Designing a nanobody against Shewanella denitrificans Sden_0272

This site on the UPF0102 protein Sden_0272 mixes greasy side chains with polar and charged ones across a helix, strands and loops. A nanobody must cover the nonpolar surface without burying polar groups that have no partner. Every structure and outcome here is computed, and none rests on a binding measurement.

Target sequence: MTTGQEAEQLARTYLEKQGLEYVAHNVRYPFGELDLVMRHQDFWVFVEVKFRTNTQFGGALQAIRPKQIQRIRKAANHYLQLNKINAPCRFDVLAIDGLQINWLQGCF

Starting nanobody: QVQLVESGGGLVQAGGSLRLSCAASGFTGGIIAMAWYRQAPGKEREWVAAIYLFPDDTKYADSVKGRFTISRDNAKNTVYLQMNSLKPEDTAVYYCYVLNLDKYWGQGTQVTVSA

The predicted pose of the binder on its target:
């Protein structure tokens, strides 16, 4: 299992422990990809997983670039259309940032 | 239950060496990182060294680079801190830290470096 796969598996397990329901991972399209697709109550939750060992001194969570946000939103919209989902969604970030886990809900 | 058991602390003269150990048990999920922190009297706890499982990488605070080495035994979930060329300013309680789904701290082991 690659480092990215291990980080995503840990993020899935962390979020399941927080009460989210796992749906899918590594949903890939030519125009973007989704790391984790989860559900929480009525929401579809698209989670971007970030892993940063170079900020191990409690560094600040790196901001997601606008282009990556656009790619994630486009992938999520396509996913919702293909699966005929008519429900609210949100975008979360789960960051493994140095020696901490930060879960930022609805951050874009 | 998760347990972190630290050992290897003690009194040593300046210039000497100590090896700290931390045996980790009771984890049901994957470990992301293991680390050592220390806290001197009247100071805030500070990070010393870390070892990550993926990527397989080690990091050190500037104050200990070249003197301290962090390592682990994959088979035993045990992390070590080899401390060489010890100085009186290294005197502190040393804490084992493990990151997986949550943060876990050991009880601490005292290291005292005499002049």
């Amino acid at each position: 299992m690659t480092t990215g796969q291990e980080a995503e598996q840990l993020a899935r397990t962390y979020l399941e422990k927080q009460g989210l329901e796992y749906v899918a991972h590594n949903v890939r399209y030519p125009f973007g990809e989704l790391d984790l697709v989860m559900r929480h109550q009525d929401f579809w939750v698209f989670v971007e997983v970030k892993f940063r060992t170079n900020t191990q001194f409690g560094g600040a969570l790196q901001a997601i670039r606008p282009k990556q946000i656009q790619r994630i939103r486009k992938a999520a919209n396509h996913y919702l259309q293909l699966n005929k989902i008519n429900a609210p969604c949100r975008f979360d970030v789960l960051a493994i940032d140095g020696l901490q886990i930060n879960w930022l809900q609805g951050c874009f | 239950q998760v347990q972190l058991v630290e050992s290897g602390g003690g009194l040593v003269q300046a210039g000497g060496s100590l090896r700290l150990s931390c045996a980790a048990s009771g984890f049901t999920g994957g470990i992301i990182a293991m680390a050592w922190y220390r806290q001197a009297p009247g100071k805030e706890r500070e990070w010393v060294a870390a070892i990550y499982l993926f990527p397989d990488d080690t990091k050190y605070a500037d104050s200990v680079k070249g003197r301290f080495t962090i390592s682990r035994d994959n088979a035993k979930n045990t992390v070590y801190l080899q401390m060489n060329s010890l100085k009186p300013e290294d005197t502190a309680v040393y804490y084992c830290y493990v990151l997986n789904l949550d943060k876990y701290w050991g009880q601490g082991t005292q290291v005292t470096v005499s002049a």

Numbering is sequential along each chain, with no antibody scheme. Each design is made from the best so far, called the reference, and compared with it.

The first design combines I32V and P55V. In CDR1, Ile32 contacts target Leu10 and Ile96, while Pro55 in CDR2 meets target Phe51 and Thr53. Next to the starting reference, the variant is predicted to bind better, and both edits are kept. Val32 holds only Leu10, Val55 touches Thr3 and Phe51, and binder Asp57 gains a hydrogen bond to target Thr53. Replacing proline may let CDR2 settle differently, but neither edit can be credited alone.

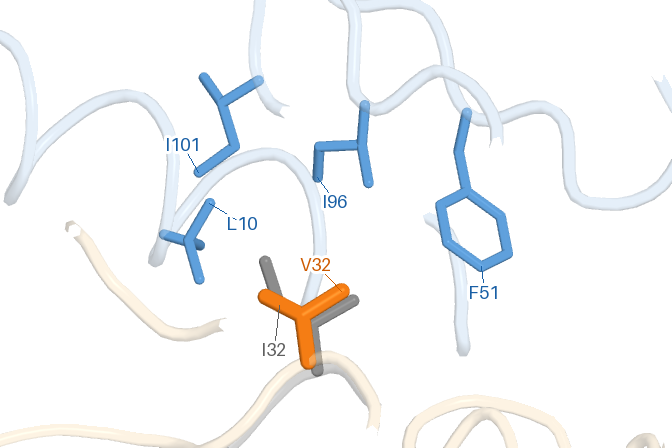
I32V near target Leu10 and Ile96, with the old side chain gray, the new one orange and target residues blue. Only one of the repeated predictions is pictured each time, with dashes for its possible hydrogen bonds; the text follows the consensus of the predictions, so the two can differ.

L101V shortens a CDR3 leucine lying against Leu10, Thr13, Tyr14 and Lys17 of the target helix. From what the model says, it likely enhances binding, and it carries forward. Valine keeps those neighbors, while binder Trp47 and Tyr52 gain contact with target Thr55, and Trp47 also with target Leu99. A compact side chain may seat the whole nanobody more snugly.

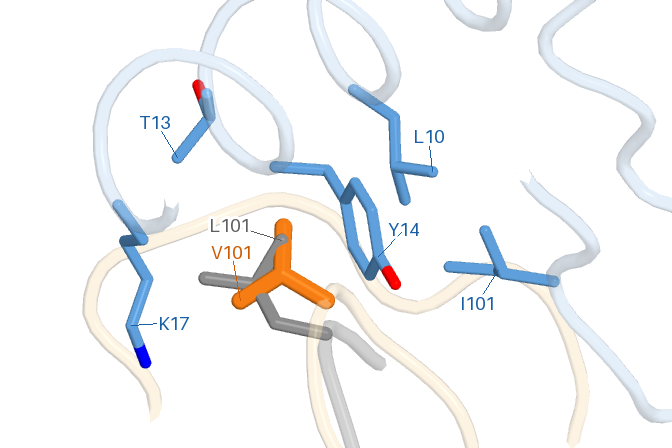
L101V beside target Leu10, Thr13, Tyr14 and Lys17.

L99S changes the binder's CDR3 leucine that rests on target Leu99, Gln100 and Ile101. In silico, affinity declines sharply relative to the reference. No reliable pose emerges, probably because a small hydroxyl side chain cannot cover this largely greasy patch.

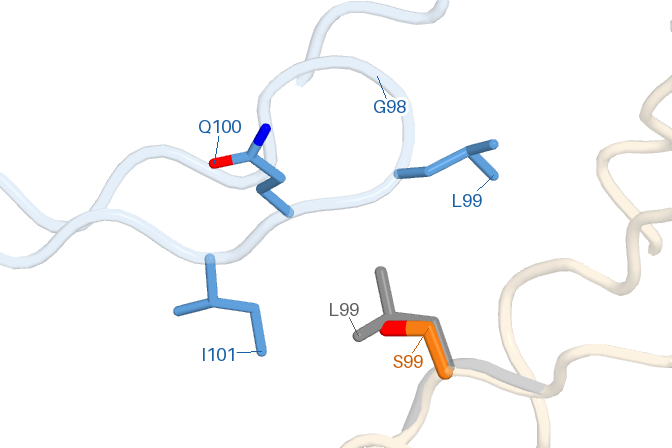
L99S overlaid on the reference pose, near target Leu99, Gln100 and Ile101.

K59N and V101F come together, replacing a CDR2 lysine that touches target Thr53 and the valine against the helix. The modelled interface is far worse than the reference's, and the binder cannot be placed with confidence. Phenylalanine may crowd the helix, though losing the lysine could also matter.

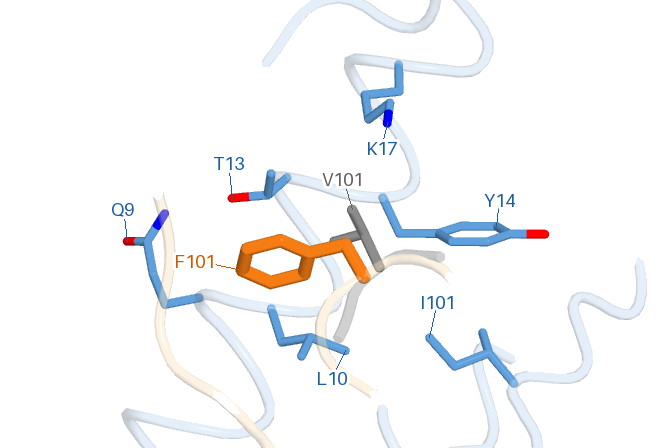
V101F overlaid on the reference pose, beside target Leu10, Thr13 and Tyr14.

F54I replaces a CDR2 residue whose ring contacts target Glu6, Ala7, Leu10 and Phe51, and whose backbone hydrogen-bonds to Thr3. Next to the reference, predicted binding is much weaker. Isoleucine reaches only Glu6 and Phe51, suggesting that greasiness cannot substitute for a broad ring spanning helix and strand.

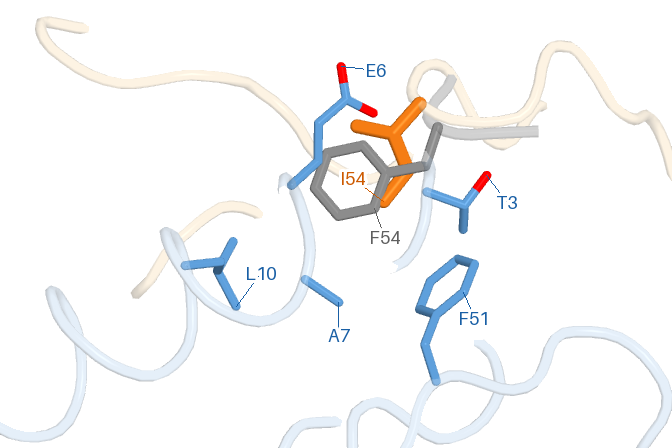
F54I among target Glu6, Ala7, Leu10 and Phe51.

V55G is paired with N100D. Binder Val55 contacts target Thr3 and Phe51, and Asn100 in CDR3 just grazes target Leu10 and Ile101. The model says the pair likely diminishes binding greatly, and it gives no trustworthy pose. Glycine may loosen the loop, or aspartate may bring charge too near nonpolar surface.

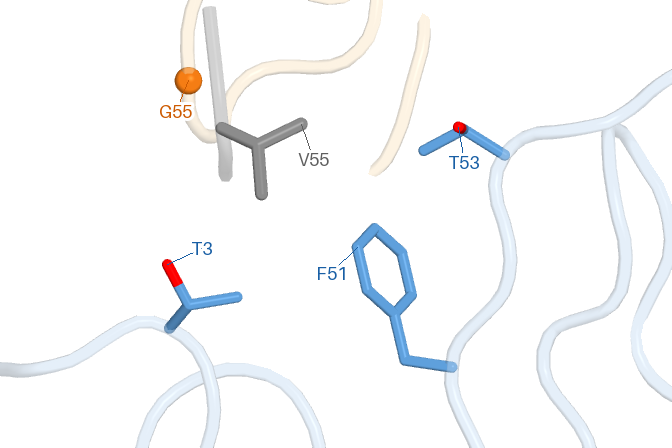
V55G overlaid on the reference pose, near target Thr3 and Phe51.

F54R puts arginine in place of the binder's ring between target Glu6, Ala7, Leu10 and Phe51. In silico, affinity falls far below the reference's. Arginine forms a salt bridge with Glu6 but loses the other partners, and binder Val55 leaves Phe51. The ion pair apparently cannot repay the lost nonpolar contact.

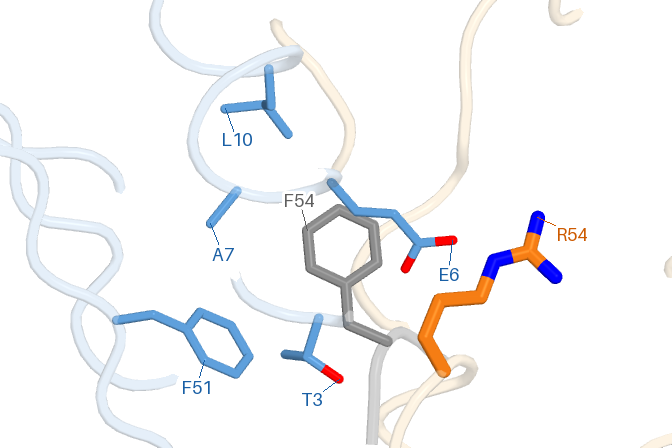
F54R near target Glu6, Leu10 and Phe51.

L99F and D102S alter two CDR3 residues, the leucine on target Leu99, Gln100 and Ile101 and the aspartate salt-bridged to target Lys17. The interface is predicted to be much poorer than the reference's, with no dependable pose. An oversized ring, the missing charge or both could be responsible.

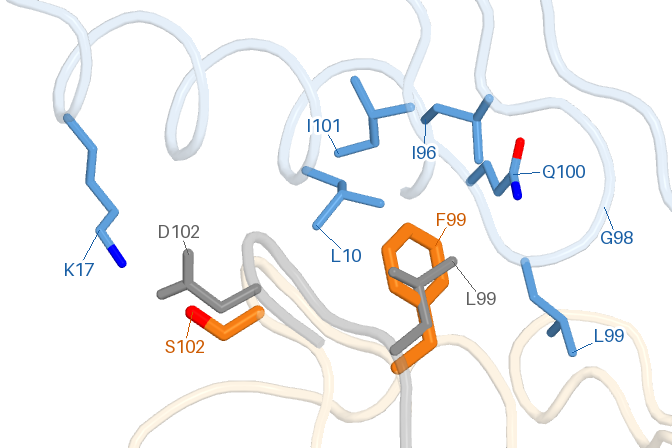
L99F and D102S with target Lys17, Leu99, Gln100 and Ile101.

Y97F removes the hydroxyl from a CDR3 tyrosine that touches target Leu99 and hydrogen-bonds to its backbone. The variant is expected to bind about as well as the reference, which keeps tyrosine. The ring still meets that leucine, so the hydrogen bond seems to add little, perhaps because water serves the backbone equally well.

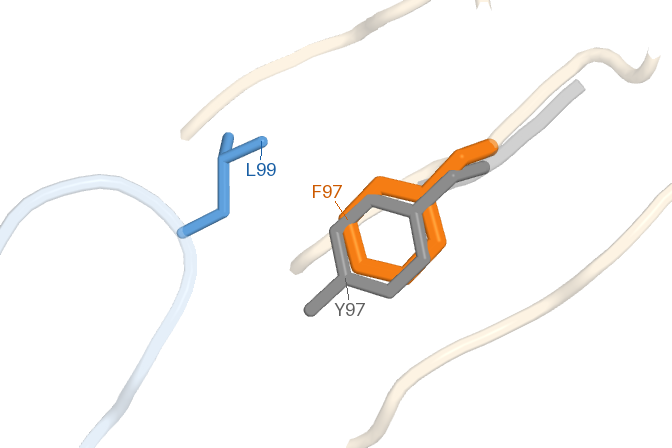
Y97F beside target Leu99.

Y52W enlarges a CDR2 residue that contacts target Thr53, Thr55, Gly98 and Leu99 and hydrogen-bonds to the Thr53 backbone. According to the model, it likely enhances binding, and it joins the reference. Tryptophan gives up Thr55, adds target Phe51 and Phe57, and hydrogen-bonds to the Gly98 backbone instead. Its indole plausibly suits a spot offering both aromatic neighbors and a backbone carbonyl.

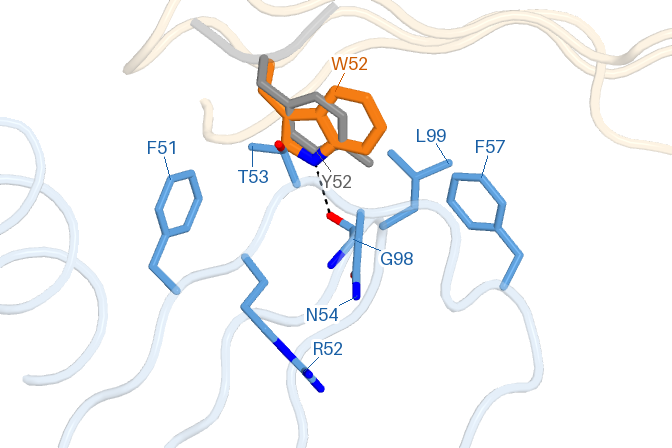
Y52W among target Phe51, Thr53, Phe57 and Gly98.

A50W replaces a CDR2 alanine that touches target Leu99. Computed affinity drops steeply from the reference, and no convincing pose is found. Binder Ala35, Tyr37 and Tyr97 also surround that leucine, so there is probably no room for an indole.

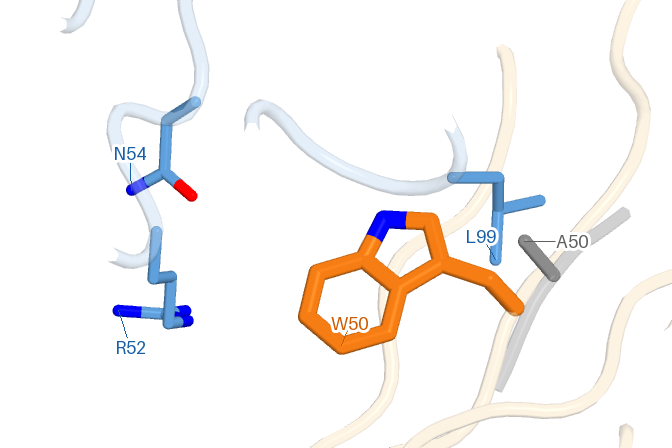
A50W near target Arg52, Asn54 and Leu99.

F54W comes with N100S. In the current reference, binder Phe54 touches just Glu6 and Phe51 of the target, and Asn100 brushes Leu10 and Ile101. The predicted interface is better than the reference's, and both edits are kept. Trp54 spans Thr3, Glu6, Ala7, Leu10, Phe51 and Ile96, while Ser100 remains peripheral. The wider ring is the likelier cause, although it is not tested alone.

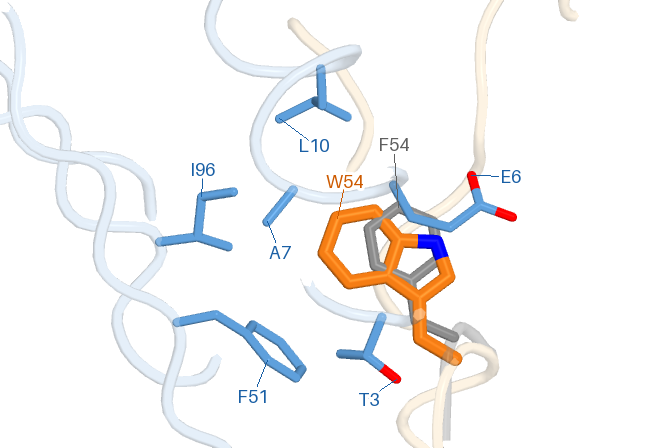
F54W among target Thr3, Glu6, Ala7, Leu10, Phe51 and Ile96.

S100A strips the hydroxyl from the binder serine that skims target Leu10 and Ile101. Next to the reference, the variant is modelled to bind about equally well, and serine stays. Alanine makes the same faint contacts, suggesting the hydroxyl does little.

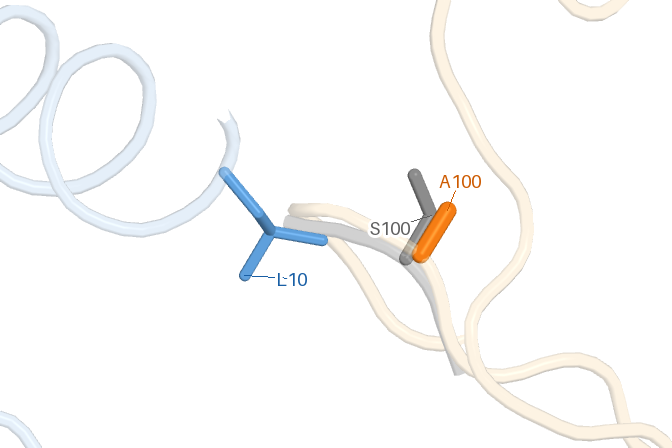
S100A near target Leu10.

W52T replaces the binder tryptophan that contacts target Phe51, Thr53, Thr55, Gly98 and Leu99 and bonds to the Gly98 backbone. From what the model says, binding likely weakens greatly. Threonine only grazes target Phe57, and binder Asp57 loses its hold on Thr53. A large ring here seems to support neighboring contacts as well as its own.

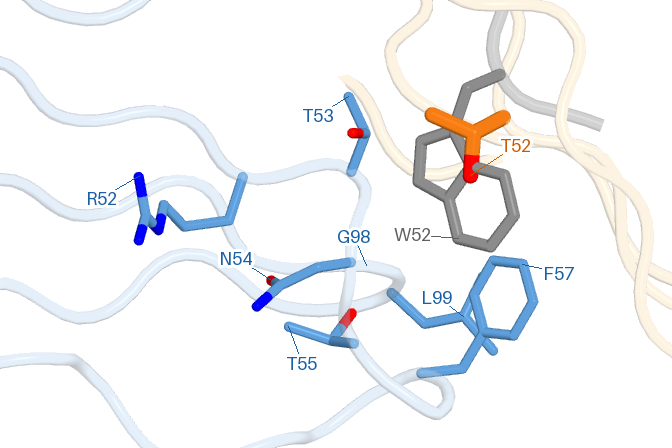
W52T near target Thr53, Phe57, Gly98 and Leu99.

K59W and D102E change the binder's lysine beside target Thr53 and its aspartate paired with target Lys17. In silico, affinity is far lower than the reference's, and the pose is uncertain. Glutamate keeps the charge, so bulk at 59 or altered reach at 102 may be the cause.

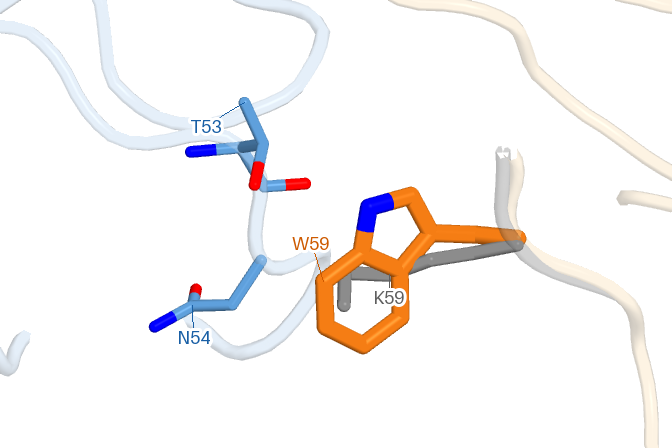
K59W overlaid on the reference pose, beside target Thr53 and Asn54.

V55N and V101E replace two binder valines, one against target Thr3 and Phe51, the other against Leu10, Thr13 and Tyr14. The interface is expected to be much worse than the reference's, and no credible pose results. Both edits put polar groups on largely nonpolar surface, probably at a cost in shedding water, but their shares are unknown.

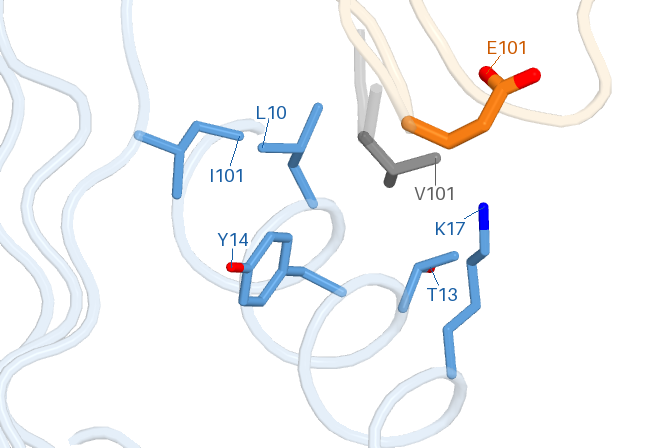
V101E overlaid on the reference pose, near target Leu10, Tyr14 and Lys17.

W54V shrinks the binder tryptophan that stretches from the target helix to Phe51 and Ile96. Next to the reference, the variant is predicted to bind far worse. Valine touches only Thr3 and Glu6, and binder Val32 and Val101 lose contacts too. As with isoleucine, a branched aliphatic side chain seems unable to fill this space.

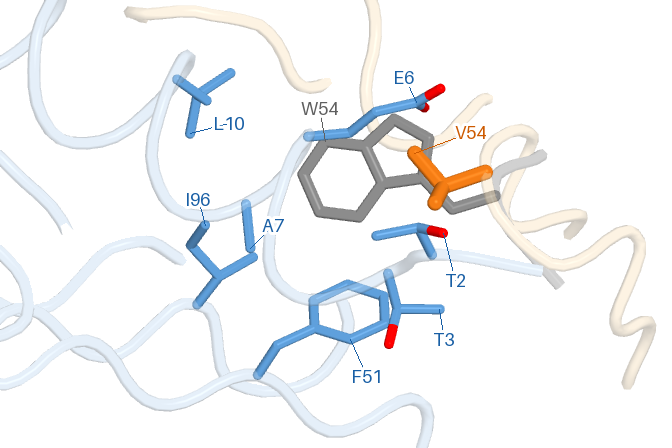
W54V among target Thr3, Glu6, Leu10, Phe51 and Ile96.

D57L replaces the CDR2 aspartate that touches and hydrogen-bonds to target Thr53. The model indicates a large loss of binding. Leucine keeps the contact without the bond, and although binder Lys59 gains a bond to the Thr53 backbone, Val32 and Val101 both lose target Leu10. The aspartate may help set the binder's orientation.

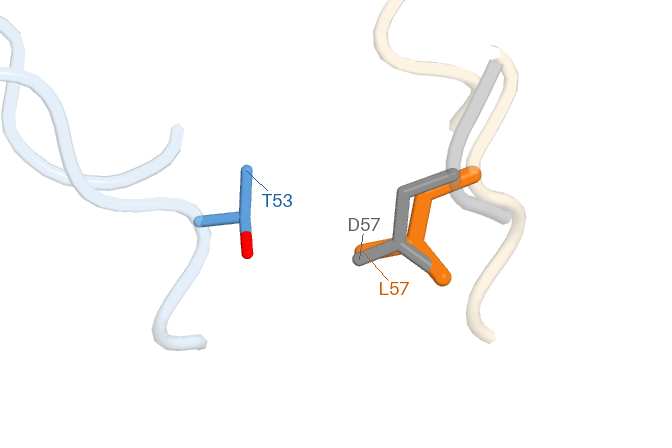
D57L beside target Thr53.

The best design overall carries I32V, Y52W, F54W, P55V, N100S and L101V. It is predicted to bind far better than the start, with a confidently modelled interface.

Final nanobody: QVQLVESGGGLVQAGGSLRLSCAASGFTGGIVAMAWYRQAPGKEREWVAAIWLWVDDTKYADSVKGRFTISRDNAKNTVYLQMNSLKPEDTAVYYCYVLSVDKYWGQGTQVTVSA

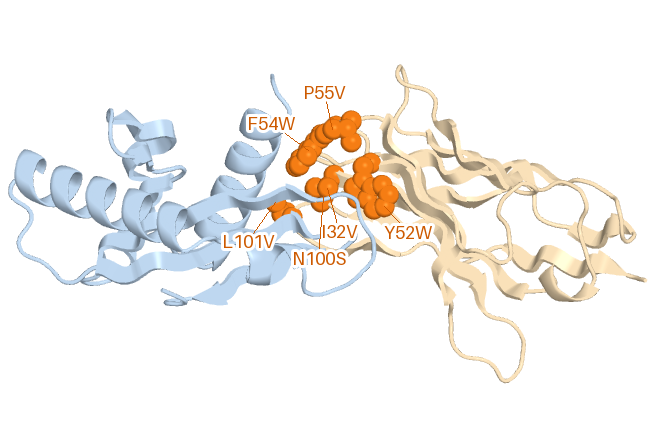
The whole final complex, with the target pale blue, the binder pale orange and side chains that differ from the start as orange spheres.

The predictions favor large aromatics at binder positions 52 and 54, with tryptophan in both: one by target Phe51 and the Gly98 backbone, the other bridging the helix, Phe51 and Ile96. Around target Leu99 they favor a small residue at binder position 50, leucine at 99 and a ring at 97, whose hydroxyl is optional. Valine suits 101 against the helix, and the valines at 32 and 55 are supported as a pair. Asp57 is favored as a partner for target Thr53, while position 100 accepts serine or alanine.

The edits to avoid are small or aliphatic residues at 54, arginine there, threonine at 52, bulk at 50, serine at 99 and leucine at 57. On the weaker evidence of paired edits, the predictions also favor keeping 55 and 101 compact and nonpolar, retaining binder Lys59, and leaving Asp102 paired with target Lys17.